# Recognition of a STAS domain helical face by an antibody Fv

The starting design is an antibody Fv that lies across a mostly helical face of its target, a STAS domain-containing protein from Bacilli. Every structure and outcome described here is a computed prediction, untested by experiment.

Target: MIKDTAFYTINVNSLKKEVEMEVSGTFTPEKAGAFIEEYTNKVNTINAADFTLRLDCRSLDVVTQQQIPELEKCYALYHESGFKKVVFEIHNNSIVKMQLNRLARKAGLTNVEISEV

Starting design: VH: DVQLQESGPSLVKPSQTLSLTCSVTGDSVGRGKWSWIRKFPGNRLEYMGYVFFFGDTYYNPSLKSRISITRDTSKNQYYLDLNSVTTEDTATYYCANLYKNYWGQGTLVTVSA VL: DIVLTQSPATLSVTPGNSVSLSCRASQSIENYLHWYQQKSHESPRLLIKAATMLMSGIPSRFSGSGSGTDFTLSINSVETEDFGMYFCQQFRKLPYTFGGGTKLEIK

Co-folded model of the target and the binder:
Amino acid sequence: MIKDTAFYTINVNSLKKEVEMEVSGTFTPEKAGAFIEEYTNKVNTINAADFTLRLDCRSLDVVTQQQIPELEKCYALYHESGFKKVVFEIHNNSIVKMQLNRLARKAGLTNVEISEV
Amino acid sequence: DVQLQESGPSLVKPSQTLSLTCSVTGDSVGRGKWSWIRKFPGNRLEYMGYVFFFGDTYYNPSLKSRISITRDTSKNQYYLDLNSVTTEDTATYYCANLYKNYWGQGTLVTVSA
Amino acid sequence: DIVLTQSPATLSVTPGNSVSLSCRASQSIENYLHWYQQKSHESPRLLIKAATMLMSGIPSRFSGSGSGTDFTLSINSVETEDFGMYFCQQFRKLPYTFGGGTKLEIK
């Protein structure tokens, strides 16, 4: 039995020219579809080329092999959106930084910044 | 530049399956959301559905499971199959990527005995 | 489904005059509305994105306003090239839906 622990926030901040986002938890297929619909519809209210996508990933301690396929889908989604820049905010963690950079290269997402705090 | 081109029969008999192809150049059908939209006589537009990343699909409930949208990334094409057509399915059919504002030219399909 | 009602169905105008086209949604769609122009035998042309954002290459005489349920497309000083059909389309909720259109024609 899969328990739905999905959590996400998506905020379009037109003053900062940013889309501020956090995604966590375990998603059922229905919740994953709902996230994708809300994400794409919100991004379609802006000209993404003028905006930064800022992802709060500070709860991420390590990218597991089980998480890689879903993160690859997310990277592909972010790449297709055409943002000026994509910023991943993480805690100071060189392993996670390397993992996120590797996934970005695999997805062809060249405008990535990993911001350690 | 990106071009979308619909192809398929212009005349289909009732009860048959309407099958259309959208050929895409300049972008990949393996990325993004690729849609079918139709325009009835009298200018009413209907969103039919899409295919998205990794084969995920959406179909308008108004089509009552008669619709299938698929893709072939090796040919860079995506397809519409509409089963059990009636004369009410006579329309101009467009392939489109609404987010990127790509539209095909449209192809008129007439359903007639 | 979210119903979009466009009015008037037909709008006759002398070139040089200004017009406004209405689109009303059956429930709030915030600013998730596009305006398209479609001329005979052509595909739809996106004019205004997200209620107010003028697309690149579209003349500045076009503008969009409104949010929630009531939306307006305005054309200042209509030119002969502007005649044709105009559609609104919501993208707040699937299935996406279109208005019935307004035909802009020469008076």
């Amino acid at each position: 039995m899969i328990k739905d622990t999905a959590f996400y926030t998506i905020n379009v901040n037109s003053l900062k020219k940013e889309v501020e986002m956090e995604v966590s938890g375990t998603f059922t297929p229905e919740k994953a579809g709902a996230f994708i619909e809300e994400y794409t519809n919100k991004v379609n209210t802006i000209n993404a080329a003028d905006f930064t996508l800022r992802l709060d990933c500070r709860s991420l301690d390590v990218v597991t092999q089980q998480q890689i396929p879903e993160l690859e889908k997310c990277y592909a989604l972010y790449h297709e959106s055409g943002f000026k820049k994509v910023v991943f905010e993480i805690h100071n963690n060189s392993i996670v930084k390397m993992q996120l950079n590797r996934l970005a290269r695999k997805a062809g997402l060249t405008n990535v910044e990993i911001s350690e705090v | 530049d990106v071009q979308l081109q619909e192809s398929g029969p212009s005349l289909v008999k009732p009860s048959q399956t309407l099958s259309l192809t959208c050929s895409v150049t300049g972008d990949s059908v393996g990325r993004g959301k690729w849609s079918w939209i139709r325009k009835f006589p009298g200018n009413r537009l209907e969103y039919m559905g899409y295919v998205f990343f990794f084969g995920d699909t959406y179909y308008n409930p108004s089509l009552k499971s008669r619709i299938s949208i698929t893709r072939d990334t090796s040919k860079n094409q995506y397809y519409l199959d509409l089963n059990s057509v009636t004369t009410e399915d006579t329309a101009t059919y467009y392939c489109a990527n609404l987010y990127k504002n790509y539209w095909g030219q449209g192809t008129l399909v007439t359903v007639s005995a | 489904d979210i119903v979009l009602t466009q009015s008037p169905a037909t709008l006759s105008v002398t070139p040089g005059n200004s017009v406004s086209l209405s689109c009303r949604a059956s429930q709030s769609i915030e600013n998730y509305l596009h305006w398209y122009q479609q001329k005979s035998h052509e595909s739809p042309r996106l004019l205004i994105k997200a209620a107010t954002m003028l697309m690149s290459g579209i003349p500045s005489r076009f503008s969009g306003s409104g949010s929630g349920t009531d939306f307006t497309l305005s054309i200042n000083s209509v030119e002969t090239e502007d005649f044709g059909m105009y559609f609104c389309q919501q993208f707040r909720k699937l299935p996406y839906t279109f208005g019935g259109g307004t035909k802009l024609e020469i008076k």

Binder residues are marked HC (heavy chain) or LC (light chain), and unmarked residues belong to the target. Numbering runs sequentially along each chain, not by an antibody scheme.

The CDR-H2 phenylalanines HC F52, HC F53 and HC F54 cover I36, K73, A76 and L77. HC R31 and HC K100 form salt bridges with E80, while HC Y99 rests against V43, N44 and S81. The light chain follows the stretch from E37 to N47, with LC Y32 and LC F91 against N41 and T45, and the framework residue LC K49 reaching the backbone of I46.

## Trial 1: LC K49N and LC L94R

With LC K49N and LC L94R, predicted affinity falls. The lysine lies along N44 and hydrogen-bonds to the I46 backbone, whereas the shorter asparagine bonds only to the N44 backbone. LC R94 touches E37 as the leucine does, without forming a salt bridge, and HC Y99 loses S81. Reduced reach may contribute to the decline. The starting sequence remains the working design.

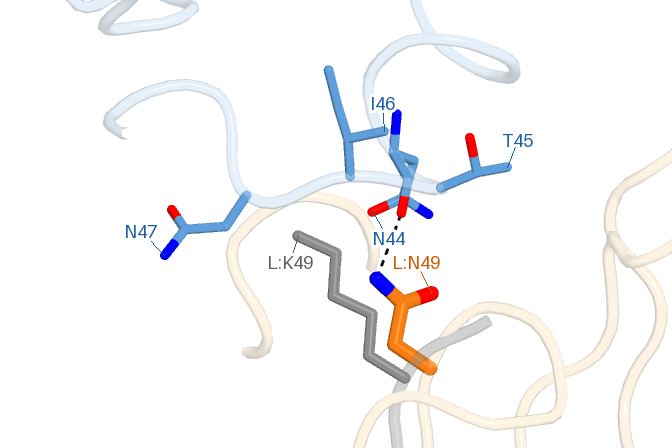
LC K49N beside target N44, T45, I46 and N47, with the old side chain gray, the new one orange and target residues blue. Dashes in these pictures mark polar contacts in a single prediction; the description keeps to bonds found in a majority of the models.

## Trial 2: HC G32I and HC D56V

HC G32I and HC D56V together give a better predicted binder. In CDR-H1, isoleucine settles against E80, which glycine only grazes. In CDR-H2, valine brushes P29 and G33, where aspartate has no steady contact. Added nonpolar surface plausibly outweighs the packing lost at A76 and L77. Both swaps enter the working design.

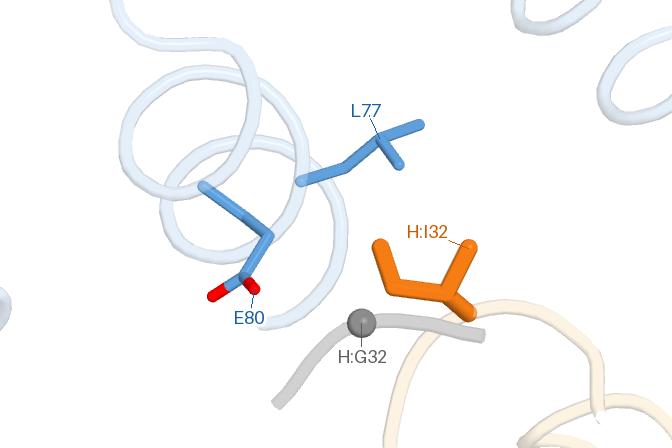
HC G32I with target L77 and E80.

## Trial 3: HC I32P and LC Y96H

Predicted binding is essentially unchanged by HC I32P and LC Y96H. Proline keeps the contact with E80, suggesting that either nonpolar residue can serve there. In CDR-L3, histidine retains the tyrosine's hydrogen bond to E37 but gives up the one to N41. The working design stays as it is.

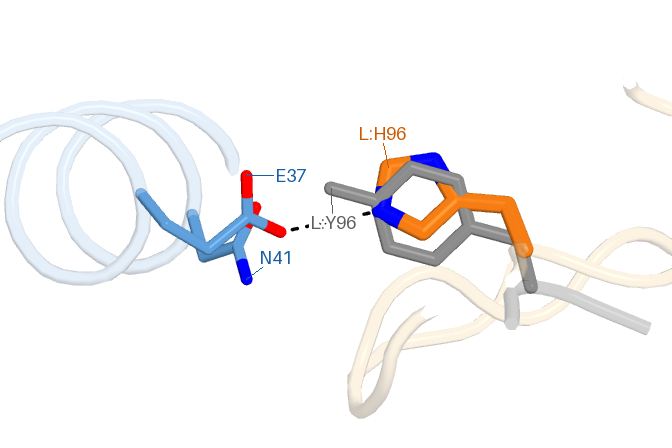
LC Y96H near target E37 and N41.

## Trial 4: HC F53L and LC F91W

The design carrying HC F53L and LC F91W scores far below the working design. Leucine fails to keep the phenylalanine's contacts with I36 and K73. In CDR-L3, tryptophan still covers N41, N44 and T45, but its backbone no longer hydrogen-bonds to N41, perhaps because the larger ring shifts the loop. Either swap could be responsible, and neither is kept.

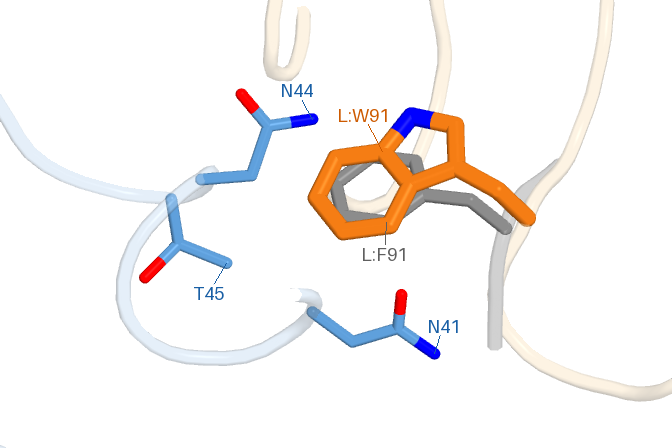
LC F91W with target N41, N44 and T45.

## Trial 5: HC Y99F and LC L94Y

With HC Y99F and LC L94Y, predicted affinity rises. Removing the hydroxyl in CDR-H3 trades a hydrogen bond to S81 for packing against it, while the ring stays on T40, V43 and N44. This site appears to need the ring more than the hydroxyl. LC Y94 takes over the leucine's contact with E37, and the LC R92 backbone gains a hydrogen bond to N41. Both swaps are carried forward.

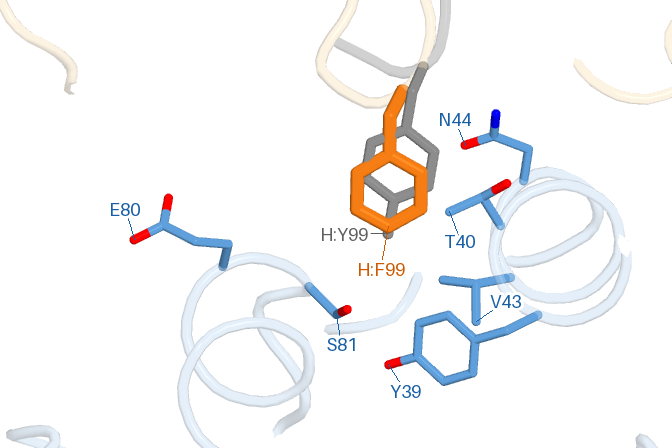
HC Y99F among target T40, V43, N44 and S81.

## Trial 6: HC F52L and HC F99I

HC F52L and HC F99I make a poorer predicted binder. HC L52 keeps I36 and adds G33, but HC I99 touches only T40, leaving V43, N44 and S81. A short, branched side chain seems unable to span the surface that a ring covers. The pair is set aside.

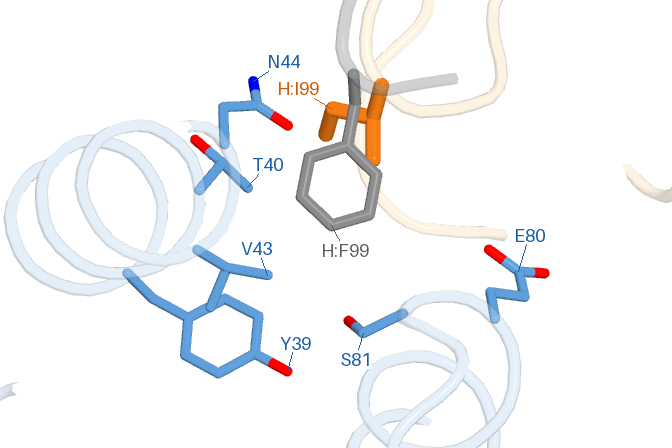
HC F99I among target T40, V43, N44 and S81.

## Trial 7: HC K33I and LC M53L

After HC K33I and LC M53L, predicted binding is stronger. The local contacts do not explain this: isoleucine loses the lysine's hydrogen bond to T40 and hardly reaches it, while leucine in CDR-L2 keeps I46 but drops N47. The benefit may be indirect, since HC F52 now meets A32 and HC V56 closes onto P29. The working design takes both swaps.

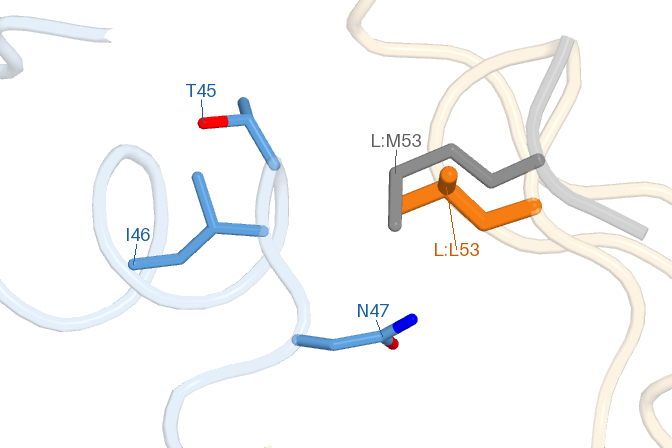
LC M53L beside target T45, I46 and N47.

## Trial 8: HC F54D and LC Y94K

Predicted binding is reduced by HC F54D and LC Y94K. The phenylalanine lies against E70 and K73, whereas aspartate only skims K73 and may be unwelcome near the acidic E70. LC K94 adds a salt bridge to the existing contact with E37, but that does not rescue the pair, and neither swap is kept.

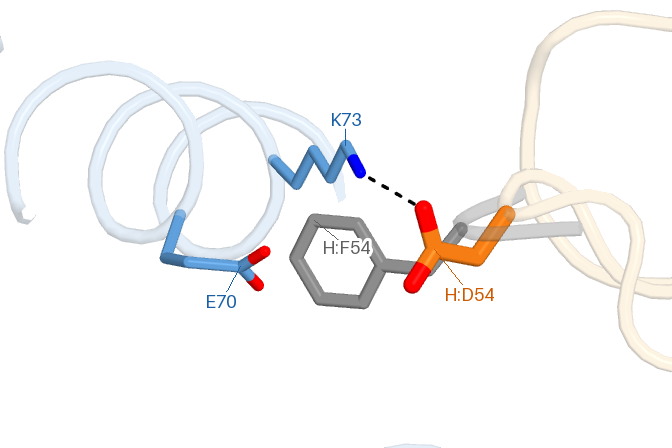
HC F54D with target E70 and K73.

## Trial 9: HC F53G and LC H34R

Combining HC F53G with LC H34R gives weaker predicted binding. In CDR-L1, arginine hydrogen-bonds to N44, which histidine scarcely reaches. Glycine, however, has no side chain to lay against K73 and L77, and the lost packing probably costs more than the new bond returns. The working design stands.

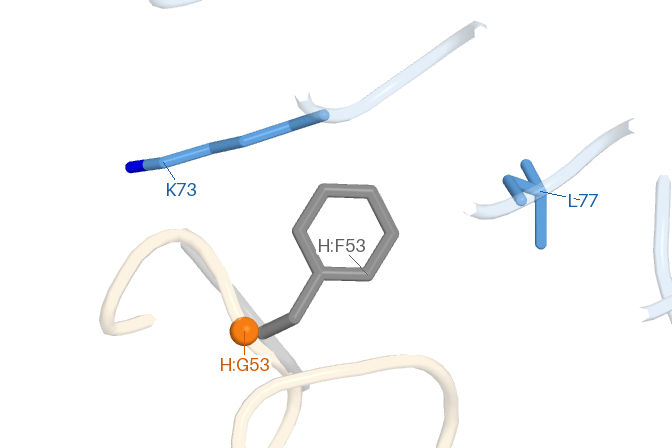
HC F53G with target K73 and L77.

## Trial 10: HC F52L and LC Y96N

HC F52L and LC Y96N leave predicted affinity about level. Leucine holds I36 but releases A32, and the neighbouring HC F54 picks up both, which may compensate. Asparagine loses the tyrosine's hydrogen bond and packing at N41. The tolerance of HC F52L here hints that HC F99I is the costlier swap in trial 6. Neither swap is adopted.

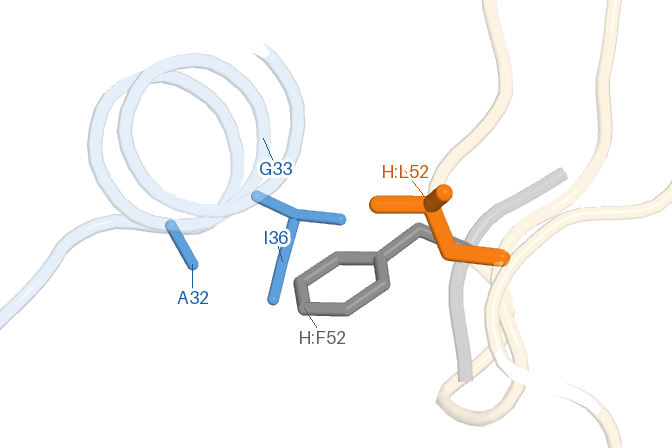
HC F52L near target A32, G33 and I36.

## Trial 11: HC L98F and LC K49T

With HC L98F and LC K49T, predicted affinity falls sharply. HC F98 gains contact with T40, where leucine merely grazes N44. Threonine, like asparagine in trial 1, bonds to the N44 backbone and abandons I46, again suggesting that the lysine's length matters. The salt bridge from HC R31 to E80 also disappears, so the loss may have several sources. The pair is dropped.

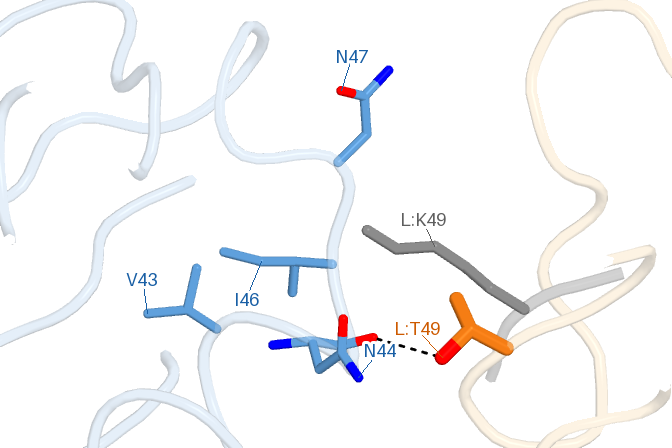
LC K49T beside target V43, N44, I46 and N47.

## Trial 12: HC F53L and LC L53Q

The variant with HC F53L and LC L53Q scores below the working design. HC L53 keeps L77 but trades K73 for A76. LC Q53 replaces nonpolar contact on I46 with a hydrogen bond to the T45 backbone, possibly a poor exchange where water competes for polar groups. HC Y50 also loses its hold on E37. Neither swap goes forward.

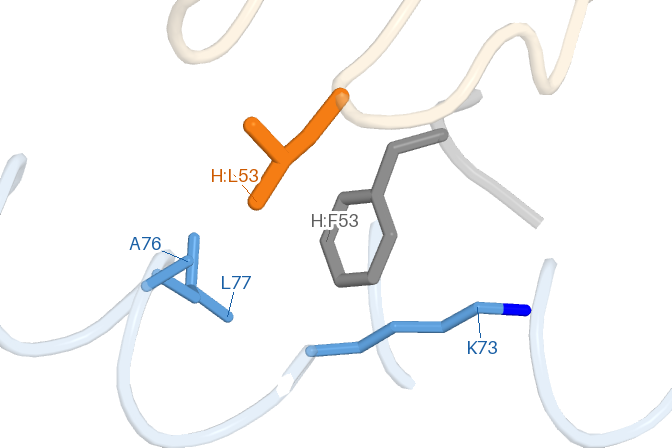
HC F53L with target K73, A76 and L77.

## Trial 13: HC Y58E and LC Y32D

HC Y58E and LC Y32D yield a much poorer predicted binder. In the working design, LC Y32 rests on N41 and T45, and HC Y58 lightly touches E37. The variant cannot be placed reliably on the target, so its contacts are unknown. Lost aromatic packing and repulsion from E37 are possible causes only. Both tyrosines stay.

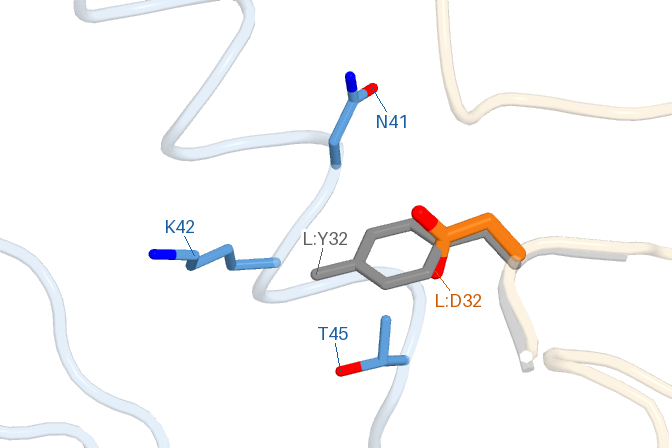
LC Y32D with target N41, K42 and T45.

## Trial 14: HC I33N and LC F91Q

Predicted binding is far weaker with HC I33N and LC F91Q. The heavy-chain swap exchanges a marginal contact at T40 for another at I36. Glutamine hydrogen-bonds to N44, but forfeits both the ring's packing across N41, N44 and T45 and the backbone bond to N41. Although polar, this patch seems to suit a flat phenyl ring. The working design is retained.

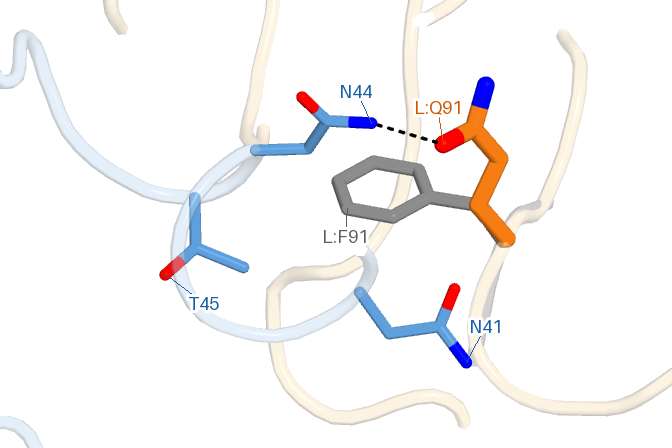
LC F91Q with target N41, N44 and T45.

## Trial 15: HC F53R and LC Y94L

On introducing HC F53R and LC Y94L, predicted affinity falls. Arginine touches A76 in place of K73 and L77, and its charge may fit poorly near K73. LC L94 stays on E37 and adds a hydrogen bond from its backbone, but elsewhere HC Y50 loses its bond to E37 and HC R31 its salt bridge to E80. Neither swap is kept.

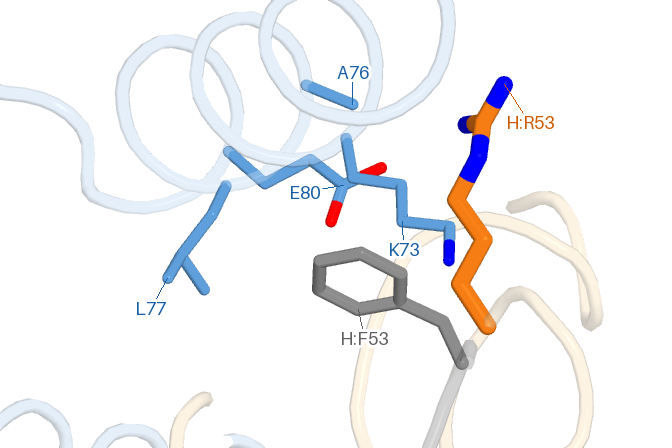
HC F53R near target K73, A76, L77 and E80.

## Trial 16: HC K100H and LC L53E

With HC K100H and LC L53E, predicted binding is greatly reduced. Histidine, shorter than lysine and mostly uncharged, loses the salt bridge from CDR-H3 to E80. Glutamate only skims T45, I46 and N47, where leucine sits against I46. One swap thus removes a charge pair and the other a nonpolar contact, and their shares cannot be separated. Both are discarded.

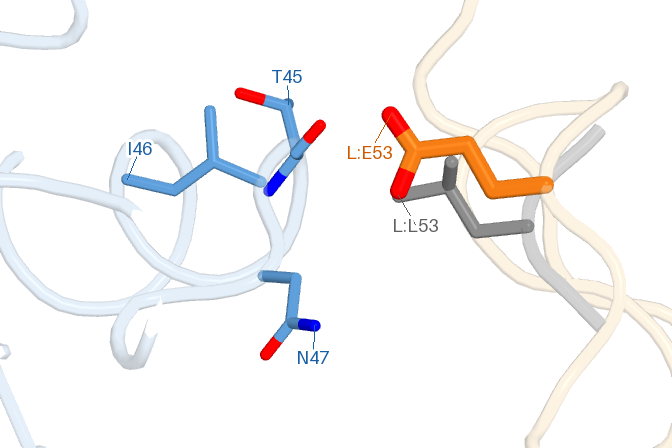
LC L53E beside target T45, I46 and N47.

## Trial 17: HC V56Y and LC Y94F

HC V56Y and LC Y94F produce a poorer predicted binder. HC Y56 meets P29 just as valine does, gaining no new partner for its bulk. LC F94 hardly reaches E37, and HC Y50 loses its packing there too, so the hydroxyl of LC Y94 may help seat this edge of the interface. The working design is unchanged.

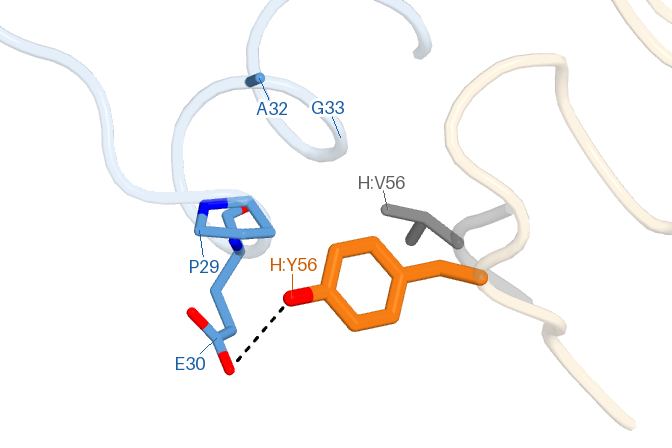
HC V56Y near target P29, E30, A32 and G33.

## The final design

The best design is the one reached in trial 7. It carries HC G32I, HC K33I, HC D56V, HC Y99F, LC M53L and LC L94Y, scores far above the start, and has a confidently predicted interface.

Final design: VH: DVQLQESGPSLVKPSQTLSLTCSVTGDSVGRIIWSWIRKFPGNRLEYMGYVFFFGVTYYNPSLKSRISITRDTSKNQYYLDLNSVTTEDTATYYCANLFKNYWGQGTLVTVSA VL: DIVLTQSPATLSVTPGNSVSLSCRASQSIENYLHWYQQKSHESPRLLIKAATLLMSGIPSRFSGSGSGTDFTLSINSVETEDFGMYFCQQFRKYPYTFGGGTKLEIK

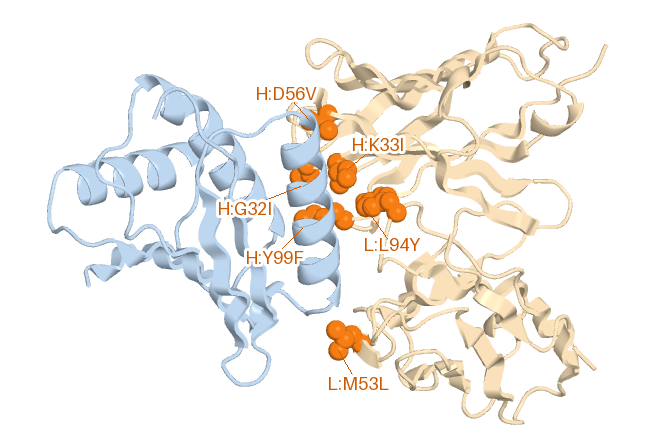
The final complex, with the target pale blue, the binder pale orange and side chains that differ from the start as orange spheres.

## What this target wants from a binder

Because every swap comes with a partner, preferences at single positions are inferences. The predictions favor phenyl rings spread over the helices: HC F53 and HC F54 across E70, K73 and L77, HC F99 against T40, V43 and S81, and LC F91 over N41, N44 and T45. Around these they favor aliphatic residues, namely HC I32, HC I33, HC V56 and LC L53, together with the tyrosines LC Y32 at N41 and T45 and LC Y94 at E37.

Long, basic side chains are favored where they reach a specific partner, as HC K100 does at E80 and LC K49 at the I46 backbone. HC F52 and LC Y96 appear more forgiving of substitution.

The predictions disfavor replacing the central rings with small, polar or charged residues, enlarging LC F91 to tryptophan, shortening those lysines, and putting acidic residues where aromatic or aliphatic ones pack. On this surface they generally favor preserving close packing over trading it for a new hydrogen bond or salt bridge.